# Nanobody substitutions against an iron-sulfur cluster biosynthesis family protein

The target is an iron-sulfur cluster biosynthesis family protein from Bacillaceae, possibly a single domain of it.

Target sequence: MMNLIITEMALHELKKLELATDKILRIDAEMQGGCGTMMKFKLIEDDPRKSDSVIQSAGVEFYVDHFTKRNLDDELTLDHHPETGFVFESEWGPMGLECHLA

The binder is a 119-residue nanobody (VHH), which starts as: EVQLVESGGGVVQPGGSLRLSCAASGFTINDFGMSWVRQAPGKGPEWVSWIPQGGTRGFYADSVKGRFTISRDNSKNTLYLQMNSLRPEDTALYYCATDSDDDDGFDSSSQGTLVTVSS

The two are predicted to dock like this:
């Protein structure tokens, strides 16, 4: 069961978004690093895909593909900062993984 | 038992409207992406419309965009297709389907509902 928390700052910025016609808002997942199973999530504008599922939170529909859905944390927070834009944080913190063999 | 039963088809003049229904039993319709597919005489299946799992926004083939509306009523476990401004080329057998990813256990033996658009 997925819990997507949207901060007041993120919600404010989400309401400003104007997506192109027929585009959707996607939570995209990317495997990070070569030494661990760390996931980085980002918010992108994209085309819908037939295998997509929708996560509804705070009146906003977020699209996820099968890979992302399987790899979502139990709890994610979507925030927004002027310098970085939209960022996702899990209960383990931001997943900007720095990885090298020690 | 998993079943999908289509209804609402019939004969209508060009420019007319029909509303198709697809009643689901044996599963919860909102747990799957749902599609409408049609097959005209002598042609292969053609995707018409889709509504994603958990979503409320429909997506459409270019040939029907602006004329057809897909919707889902979870309280009735039923999928709908509102068809407006019907044209003779919309004549086909219409059926609904789930977007079961690699689930080979689903029975797709539904009959469909025939839509005939003729003057």
């Amino acid at each position: 069961m997925m819990n997507l928390i949207i901060t007041e700052m993120a919600l404010h910025e989400l309401k400003k978004l104007e997506l192109a016609t027929d585009k959707i808002l996607r939570i995209d997942a990317e495997m990070q690093g070569g030494c661990g199973t760390m996931m980085k999530f980002k918010l992108i504008e994209d085309d819908p895909r037939k295998s997509d599922s929708v996560i509804q939170s705070a009146g906003v529909e977020f699209y996820v593909d099968h890979f992302t859905k399987r790899n979502l944390d139990d709890e994610l927070t979507l925030d927004h900062h002027p310098e970085t834009g939209f960022v996702f944080e899990s209960e383990w913190g931001p997943m900007g993984l720095e990885c090298h063999l020690a | 038992e998993v079943q999908l039963v289509e209804s609402g088809g019939g004969v209508v003049q060009p420019g007319g409207s029909l509303r198709l229904s697809c009643a689901a039993s044996g599963f919860t319709i909102n747990d799957f992406g749902m599609s409408w597919v049609r097959q005209a005489p002598g042609k292969g299946p053609e995707w018409v419309s889709w509504i994603p799992q958990g979503g409320t926004r429909g997506f459409y083939a270019d040939s029907v965009k602006g004329r057809f509306t897909i919707s889902r009523d979870n309280s009735k476990n039923t999928l709908y297709l509102q068809m407006n401004s019907l044209r003779p080329e919309d004549t086909a057998l219409y059926y609904c389907a789930t977007d079961s990813d690699d689930d080979d256990g689903f029975d797709s033996s539904s009959q469909g509902t025939l839509v005939t658009v003729s003057s």

The site takes in the target's loop from P48 to D52, loop residues D22 and K23, strand residues I24, S53, V54, Q56, E61 and Y63, and helix residues H66 and K69. Numbering is sequential along each chain and follows no antibody scheme.

Every structure and binding outcome described here is a computational prediction, not a measurement. Each design is made from the best one so far, the incumbent, and compared with it.

## Design 1: S35A/F59Y

The predicted effect of S35A/F59Y is negative. Neither the starting nanobody nor this variant can be placed reliably on the target, so contacts cannot explain the result, and neither substitution can be singled out. The starting sequence remains the incumbent.

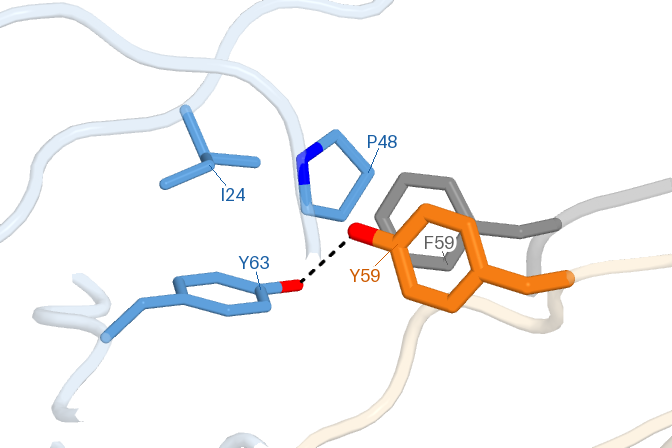
F59Y is shown with the old side chain in gray, the new one in orange, and target residues I24, P48 and Y63 in blue. In every panel, a dashed line is a polar contact in that particular model; the text follows the consensus of the predictions, so the two can differ.

## Design 2: D99Q

D99Q is expected to enhance affinity greatly. The nanobody now takes up a well-defined position, in which Q99, at the start of CDR3, rests against target K50. Glutamine is longer than aspartate and uncharged, so it may lie more comfortably along the lysine's hydrocarbon stem, or ease repulsion within a very acidic CDR3. D99Q is carried forward.

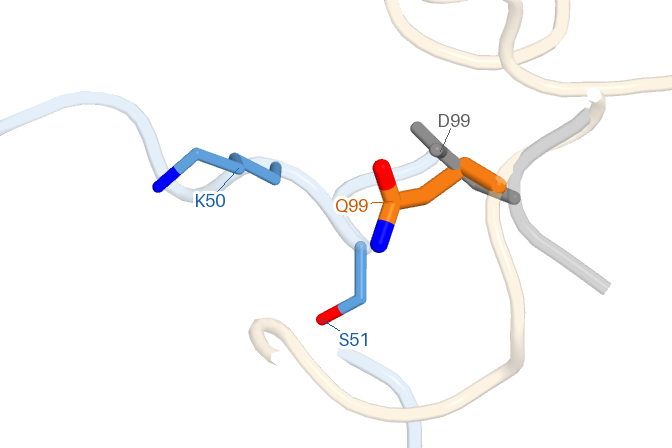
D99Q is shown with target residues K50 and S51.

## Design 3: D101R/D103I

With D101R/D103I, computed binding goes down sharply. In the incumbent's CDR3, D101 lies against target H66, while D103 hydrogen-bonds to the backbone of target K50 and S51 and to the S51 side chain. The variant has no dependable placement. Isoleucine cannot make those bonds, and arginine may be unwelcome near the target's lysines, but their effects cannot be separated.

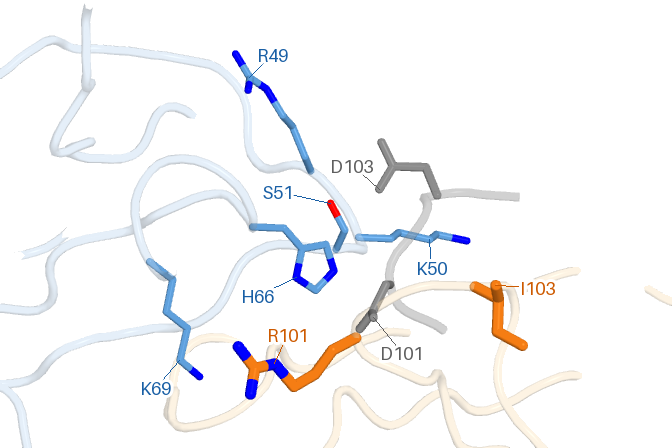
D101R/D103I is shown with target residues R49, K50, S51, H66 and K69.

## Design 4: D103Y

D103Y is computed to be unfavorable. The aspartate's hydrogen bonds to target K50 and S51 disappear, and the tyrosine finds no lasting contact in return. A carboxylate is well suited to accepting bonds from backbone amides and a serine hydroxyl, a role that a bulky phenol probably cannot fill here.

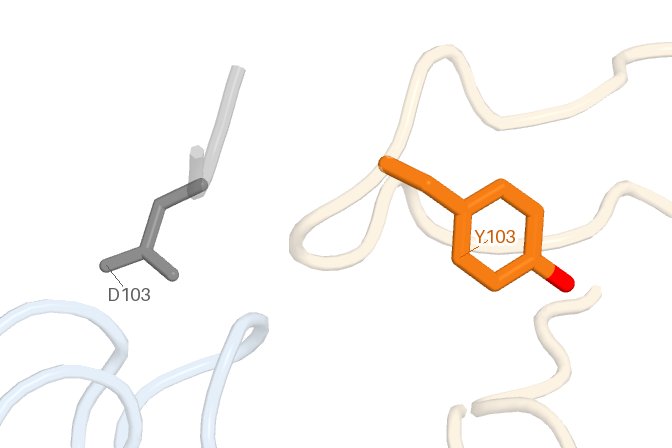
D103Y is shown with the old binder laid onto the new pose and no target residue near enough to draw.

## Design 5: W50E/D101L

The modelled interaction gets much weaker with W50E/D101L. Beforehand, binder W50 lies against target K50 and binder D101 against target H66; afterwards, the arrangement of the complex is uncertain. Glutamate might seem a natural partner for lysine, but it lacks the broad face that tryptophan offers. That loss may matter, although D101L could also be responsible.

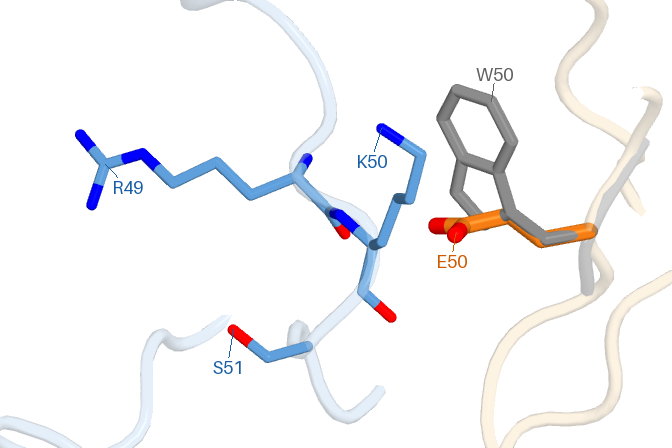
W50E is shown with target R49, K50 and S51, with the variant laid onto the earlier design's pose.

## Design 6: F59G

F59G has a strongly negative predicted effect. Binder F59, just past CDR2, sits against target I24, P48 and Y63, a hydrophobic patch in a mostly polar site. Glycine removes the whole side chain, and no reliable binding mode remains. This suggests that covering the patch helps anchor the nanobody.

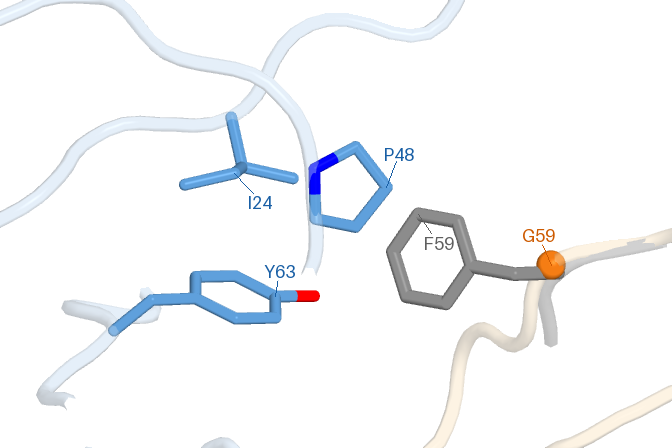
F59G is shown with target I24, P48 and Y63, with the variant laid onto the earlier design's pose.

## Design 7: G54Y

Computed binding goes up with G54Y. In CDR2, the backbone of G54 hydrogen-bonds to target Q56. Tyrosine keeps that bond and adds side-chain contact with target V54, so the gain plausibly comes from covering nonpolar surface that glycine cannot reach. The incumbent now carries G54Y/D99Q.

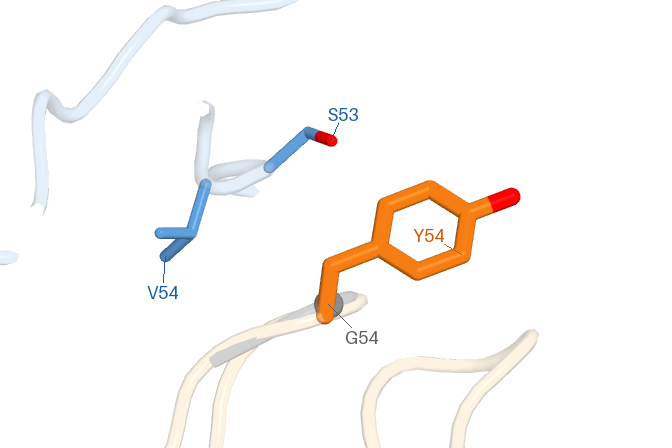
G54Y is shown with target residues S53 and V54.

## Design 8: F59Y

F59Y is expected to reduce affinity substantially. Phenylalanine contacts target I24, P48 and Y63, whereas the tyrosine variant cannot be positioned with any certainty. The only chemical difference is a hydroxyl, which may be awkward to accommodate at this patch, though there are no trustworthy new contacts to confirm it.

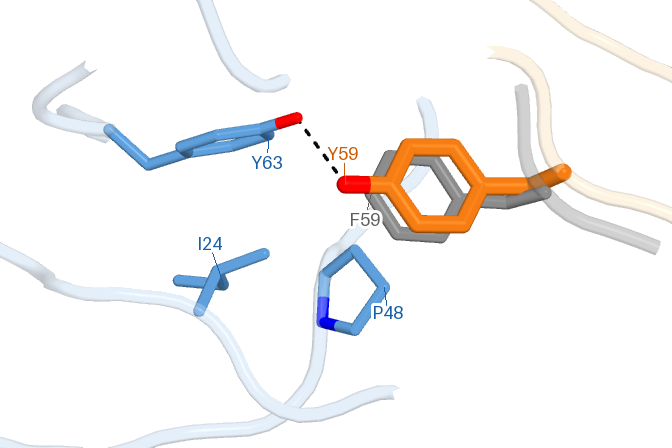
F59Y is shown with target residues I24, P48 and Y63.

## Design 9: G55A/D101E

The modelled interaction gets stronger with G55A/D101E. Binder G55 only grazes target V54, Q56 and E61, while alanine settles against V54. Binder E101 keeps the aspartate's contact with target H66, adds a hydrogen bond to it, and bonds through its own backbone to target S51. The added methyl and the longer acid could each help, and neither is tested alone. Both join the incumbent.

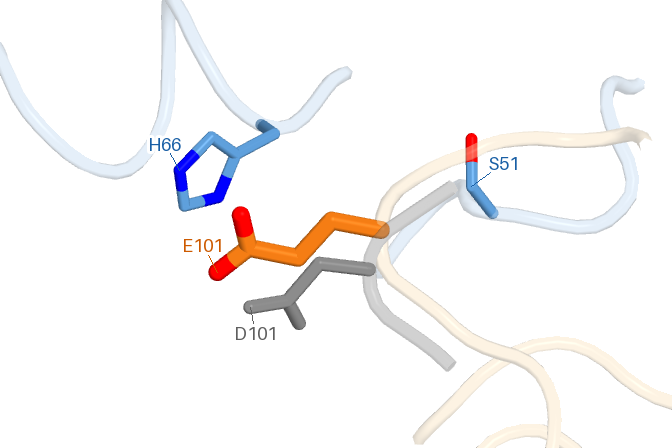
D101E is shown with target residues S51 and H66.

## Design 10: F59I/D103L

F59I/D103L is computed to be highly unfavorable. The incumbent's F59 covers target I24, P48 and Y63, and its D103 leans on target K50 while hydrogen-bonding to K50 and S51. The variant has no clear docking position. Isoleucine is hydrophobic but lacks a flat ring, and leucine resembles aspartate in shape but its side chain accepts no hydrogen bonds. Either shortcoming could contribute.

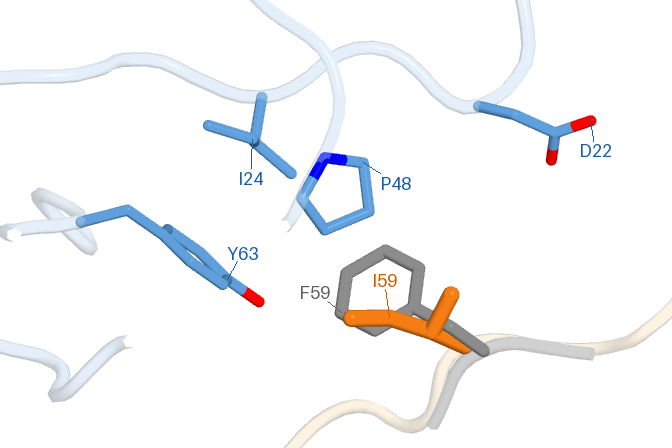
F59I is shown with target residues D22, I24, P48 and Y63.

## Design 11: Q53Y

Q53Y makes the modelled interaction much weaker. Binder Q53 pairs backbone to backbone with target D52 and V54, rests on S53, and hydrogen-bonds through its side chain to S53 and K69. Tyrosine keeps the pairing and lies against D52 and S53, but loses the side-chain bonds. Binder Y54 also loses its backbone bond to target Q56, suggesting that the ring displaces part of CDR2.

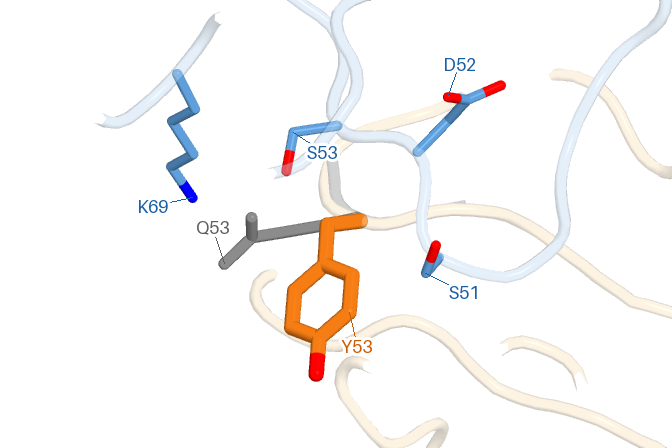
Q53Y is shown with target residues S51, D52, S53 and K69.

## Design 12: Q53H

For Q53H, the predicted effect is negative. Histidine preserves the backbone pairing with target D52 and V54, along with the contact and hydrogen bond to S53. The bond to target K69 is missing, which suggests that glutamine's flexible amide is valuable for reaching the serine and the lysine together.

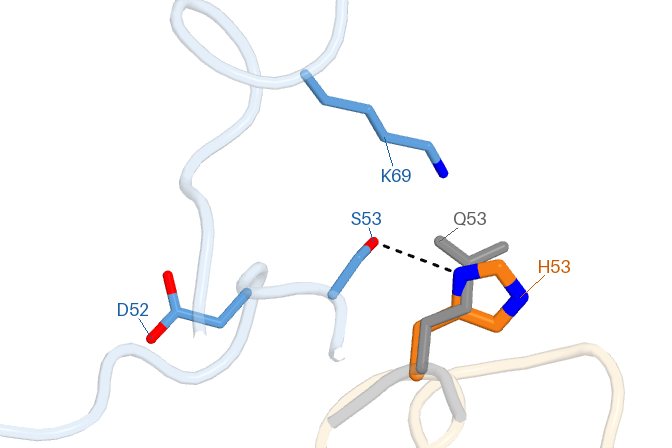
Q53H is shown with target residues D52, S53 and K69.

## Design 13: Y54I

Computed binding goes down steeply with Y54I. Isoleucine still touches target V54, but the backbone hydrogen bond to target Q56 is gone. Both glycine and tyrosine support that bond, so size alone is an unlikely cause. Isoleucine branches right beside the backbone and may disfavor the local conformation that the bond requires.

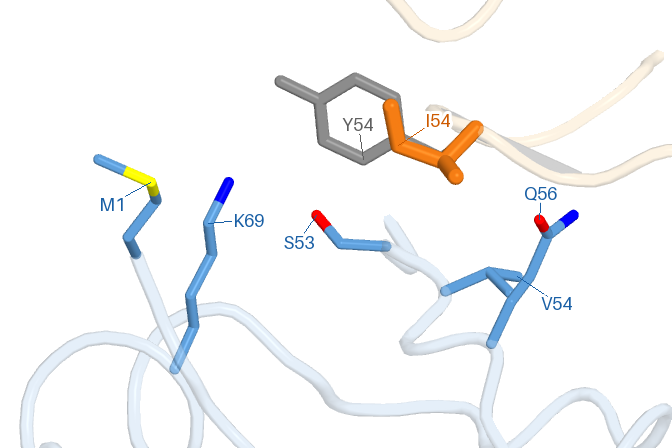
Y54I is shown with target residues M1, S53, V54, Q56 and K69.

## Design 14: F59Y

F59Y, now made in an incumbent that includes G55A/D101E, is expected to reduce affinity. This time the complex stays defined: tyrosine keeps the contacts with target I24, P48 and Y63 and adds a hydrogen bond to Y63. However, binder R57 loses its bond to the backbone of target K23. Accommodating the hydroxyl apparently costs more than the new bond returns.

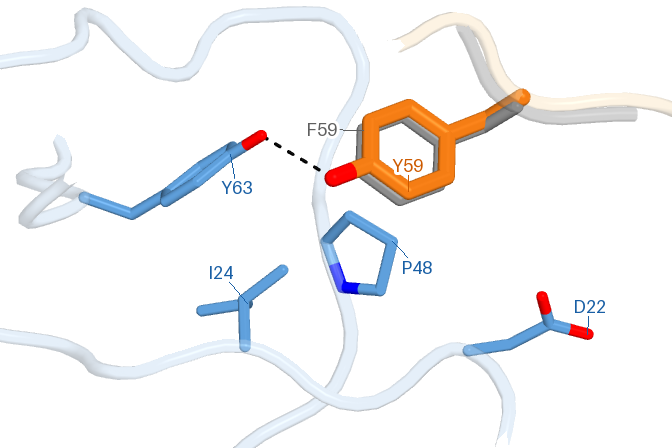
F59Y is shown with target residues D22, I24, P48 and Y63.

## Design 15: R57D

The predicted effect of R57D is severely negative. Binder R57 hydrogen-bonds to the backbone of target K23, and with aspartate the nanobody has no settled placement. Aspartate is short and cannot donate a bond to a backbone carbonyl. It also brings negative charge toward target D22 and E61, which may add repulsion.

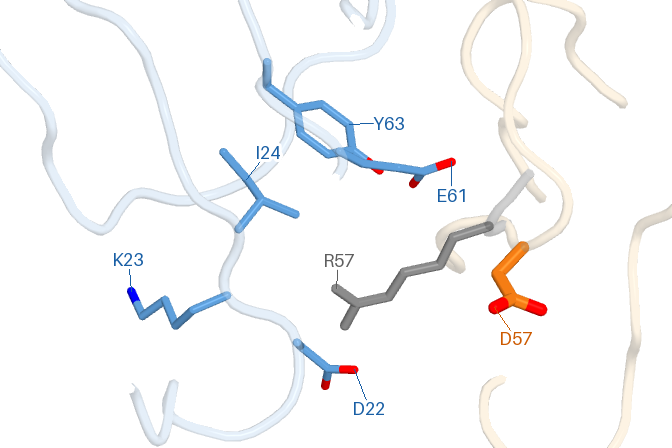
R57D is shown with target D22, K23, I24, E61 and Y63, with the variant laid onto the earlier design's pose.

## Design 16: T56L/G105W

T56L/G105W is expected to reduce affinity greatly. Binder T56 hydrogen-bonds to target E61 through both backbone and hydroxyl; leucine keeps only the backbone bond and touches target Q56. Binder position 105 makes no persistent contact as glycine or tryptophan.

Elsewhere, binder P52 leaves target Y63, binder E101 loses its backbone bond to target S51, and binder D103 loses its bond to the target's K50 backbone. The interface seems to shift broadly, and either substitution could be the cause.

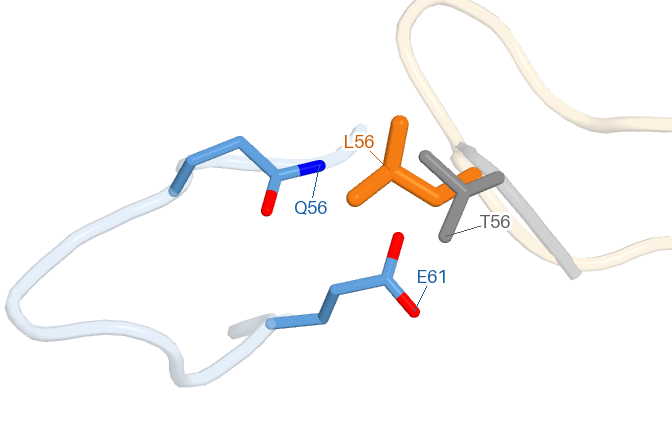
T56L is shown with target residues Q56 and E61.

## Design 17: Q53R/T56N

With Q53R/T56N, the modelled interaction gets weaker. Arginine retains the backbone pairing with target D52 and V54 and the contact with S53, but gives up the hydrogen bonds to S53 and K69 and puts a positive charge near that lysine. Asparagine keeps only the backbone bond to target E61. Both positions lose side-chain bonds, so the cost may be shared.

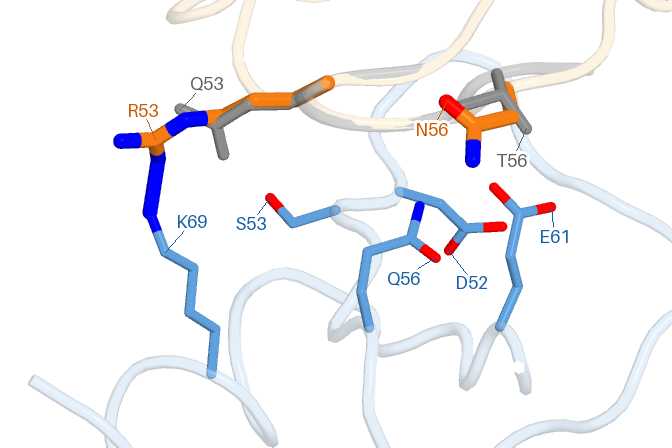
Q53R/T56N is shown with target residues D52, S53, Q56, E61 and K69.

## Design 18: F59N

F59N is computed to be very unfavorable. The ring that covers target I24, P48 and Y63 gives way to a small polar amide, and the complex can no longer be modelled reliably. Asparagine probably offers too little nonpolar surface for this patch.

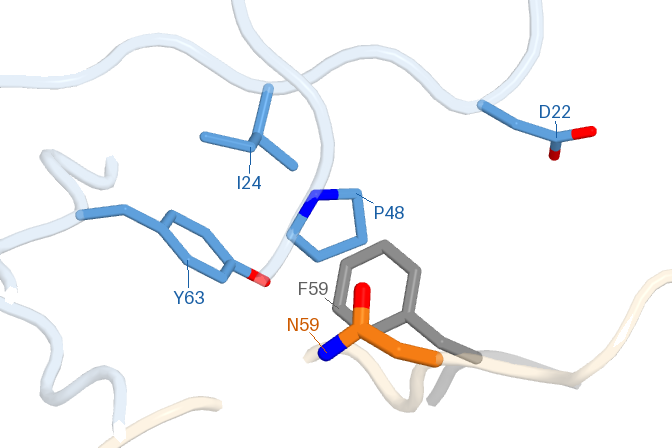
F59N is shown with target residues D22, I24, P48 and Y63.

## Design 19: D103E

D103E leaves computed binding essentially unchanged. Like aspartate, glutamate touches target K50 and hydrogen-bonds to its backbone and to the S51 side chain. It adds contact with target R49, a salt bridge to K50, and a bond from its own backbone to K50. However, it no longer bonds to the S51 backbone, and binder E101 loses its bond to S51. Gains and losses appear to cancel, and the incumbent keeps D103.

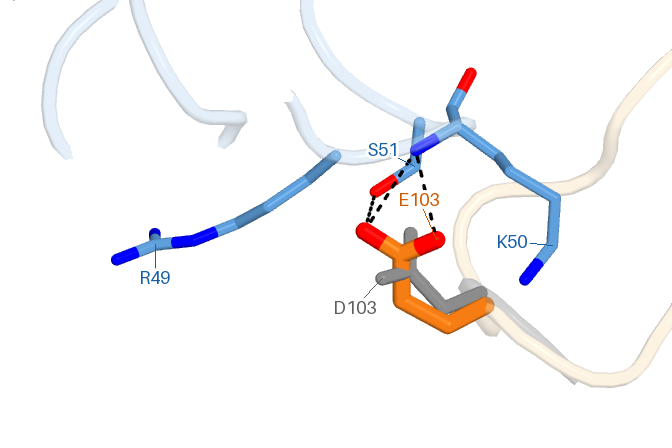
D103E is shown with target residues R49, K50 and S51.

## The resulting nanobody: G54Y/G55A/D99Q/D101E

The best overall is design 9. Its predicted binding is far stronger than that of the starting nanobody, and its interface is modelled with confidence.

Final sequence: EVQLVESGGGVVQPGGSLRLSCAASGFTINDFGMSWVRQAPGKGPEWVSWIPQYATRGFYADSVKGRFTISRDNSKNTLYLQMNSLRPEDTALYYCATQSEDDDGFDSSSQGTLVTVSS

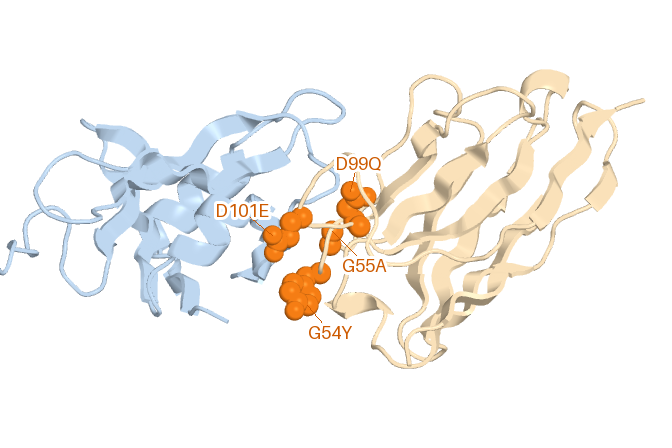
The whole final complex is shown with the target in pale blue, the binder in pale orange, and the side chains that differ from the start as orange spheres.

## What this target wants from a binder

At the target patch formed by I24, P48 and Y63, the predictions favor phenylalanine at binder position 59. Glycine, asparagine and even tyrosine each fare worse alone, as does isoleucine within a pair. Nearby, they favor R57 over an acid for reaching the target's K23 backbone. Binder K65 forms a salt bridge with target D22, though its contribution is untested.

Along the target's strands, the favored CDR2 combines backbone hydrogen bonds with well-matched side chains. Q53 supplies an amide for target S53 and K69, and T56 a hydroxyl for target E61, while Y54 and A55 cover target V54. The evidence for A55 and T56 comes only from paired substitutions. Rings at position 53 and isoleucine at 54 are disfavored.

Around target K50, the predictions favor neutral glutamine over aspartate at binder position 99, alongside W47 and W50. They also favor an acid at 103, either aspartate or glutamate, to hydrogen-bond with the target loop. Binder E101, introduced together with A55, links target S51 and H66.

Overall, the predictions argue against trading these polar side chains for hydrophobic bulk, and against assuming that a new hydrogen bond or salt bridge is a gain. They favor added contact that leaves the neighboring hydrogen bonds intact.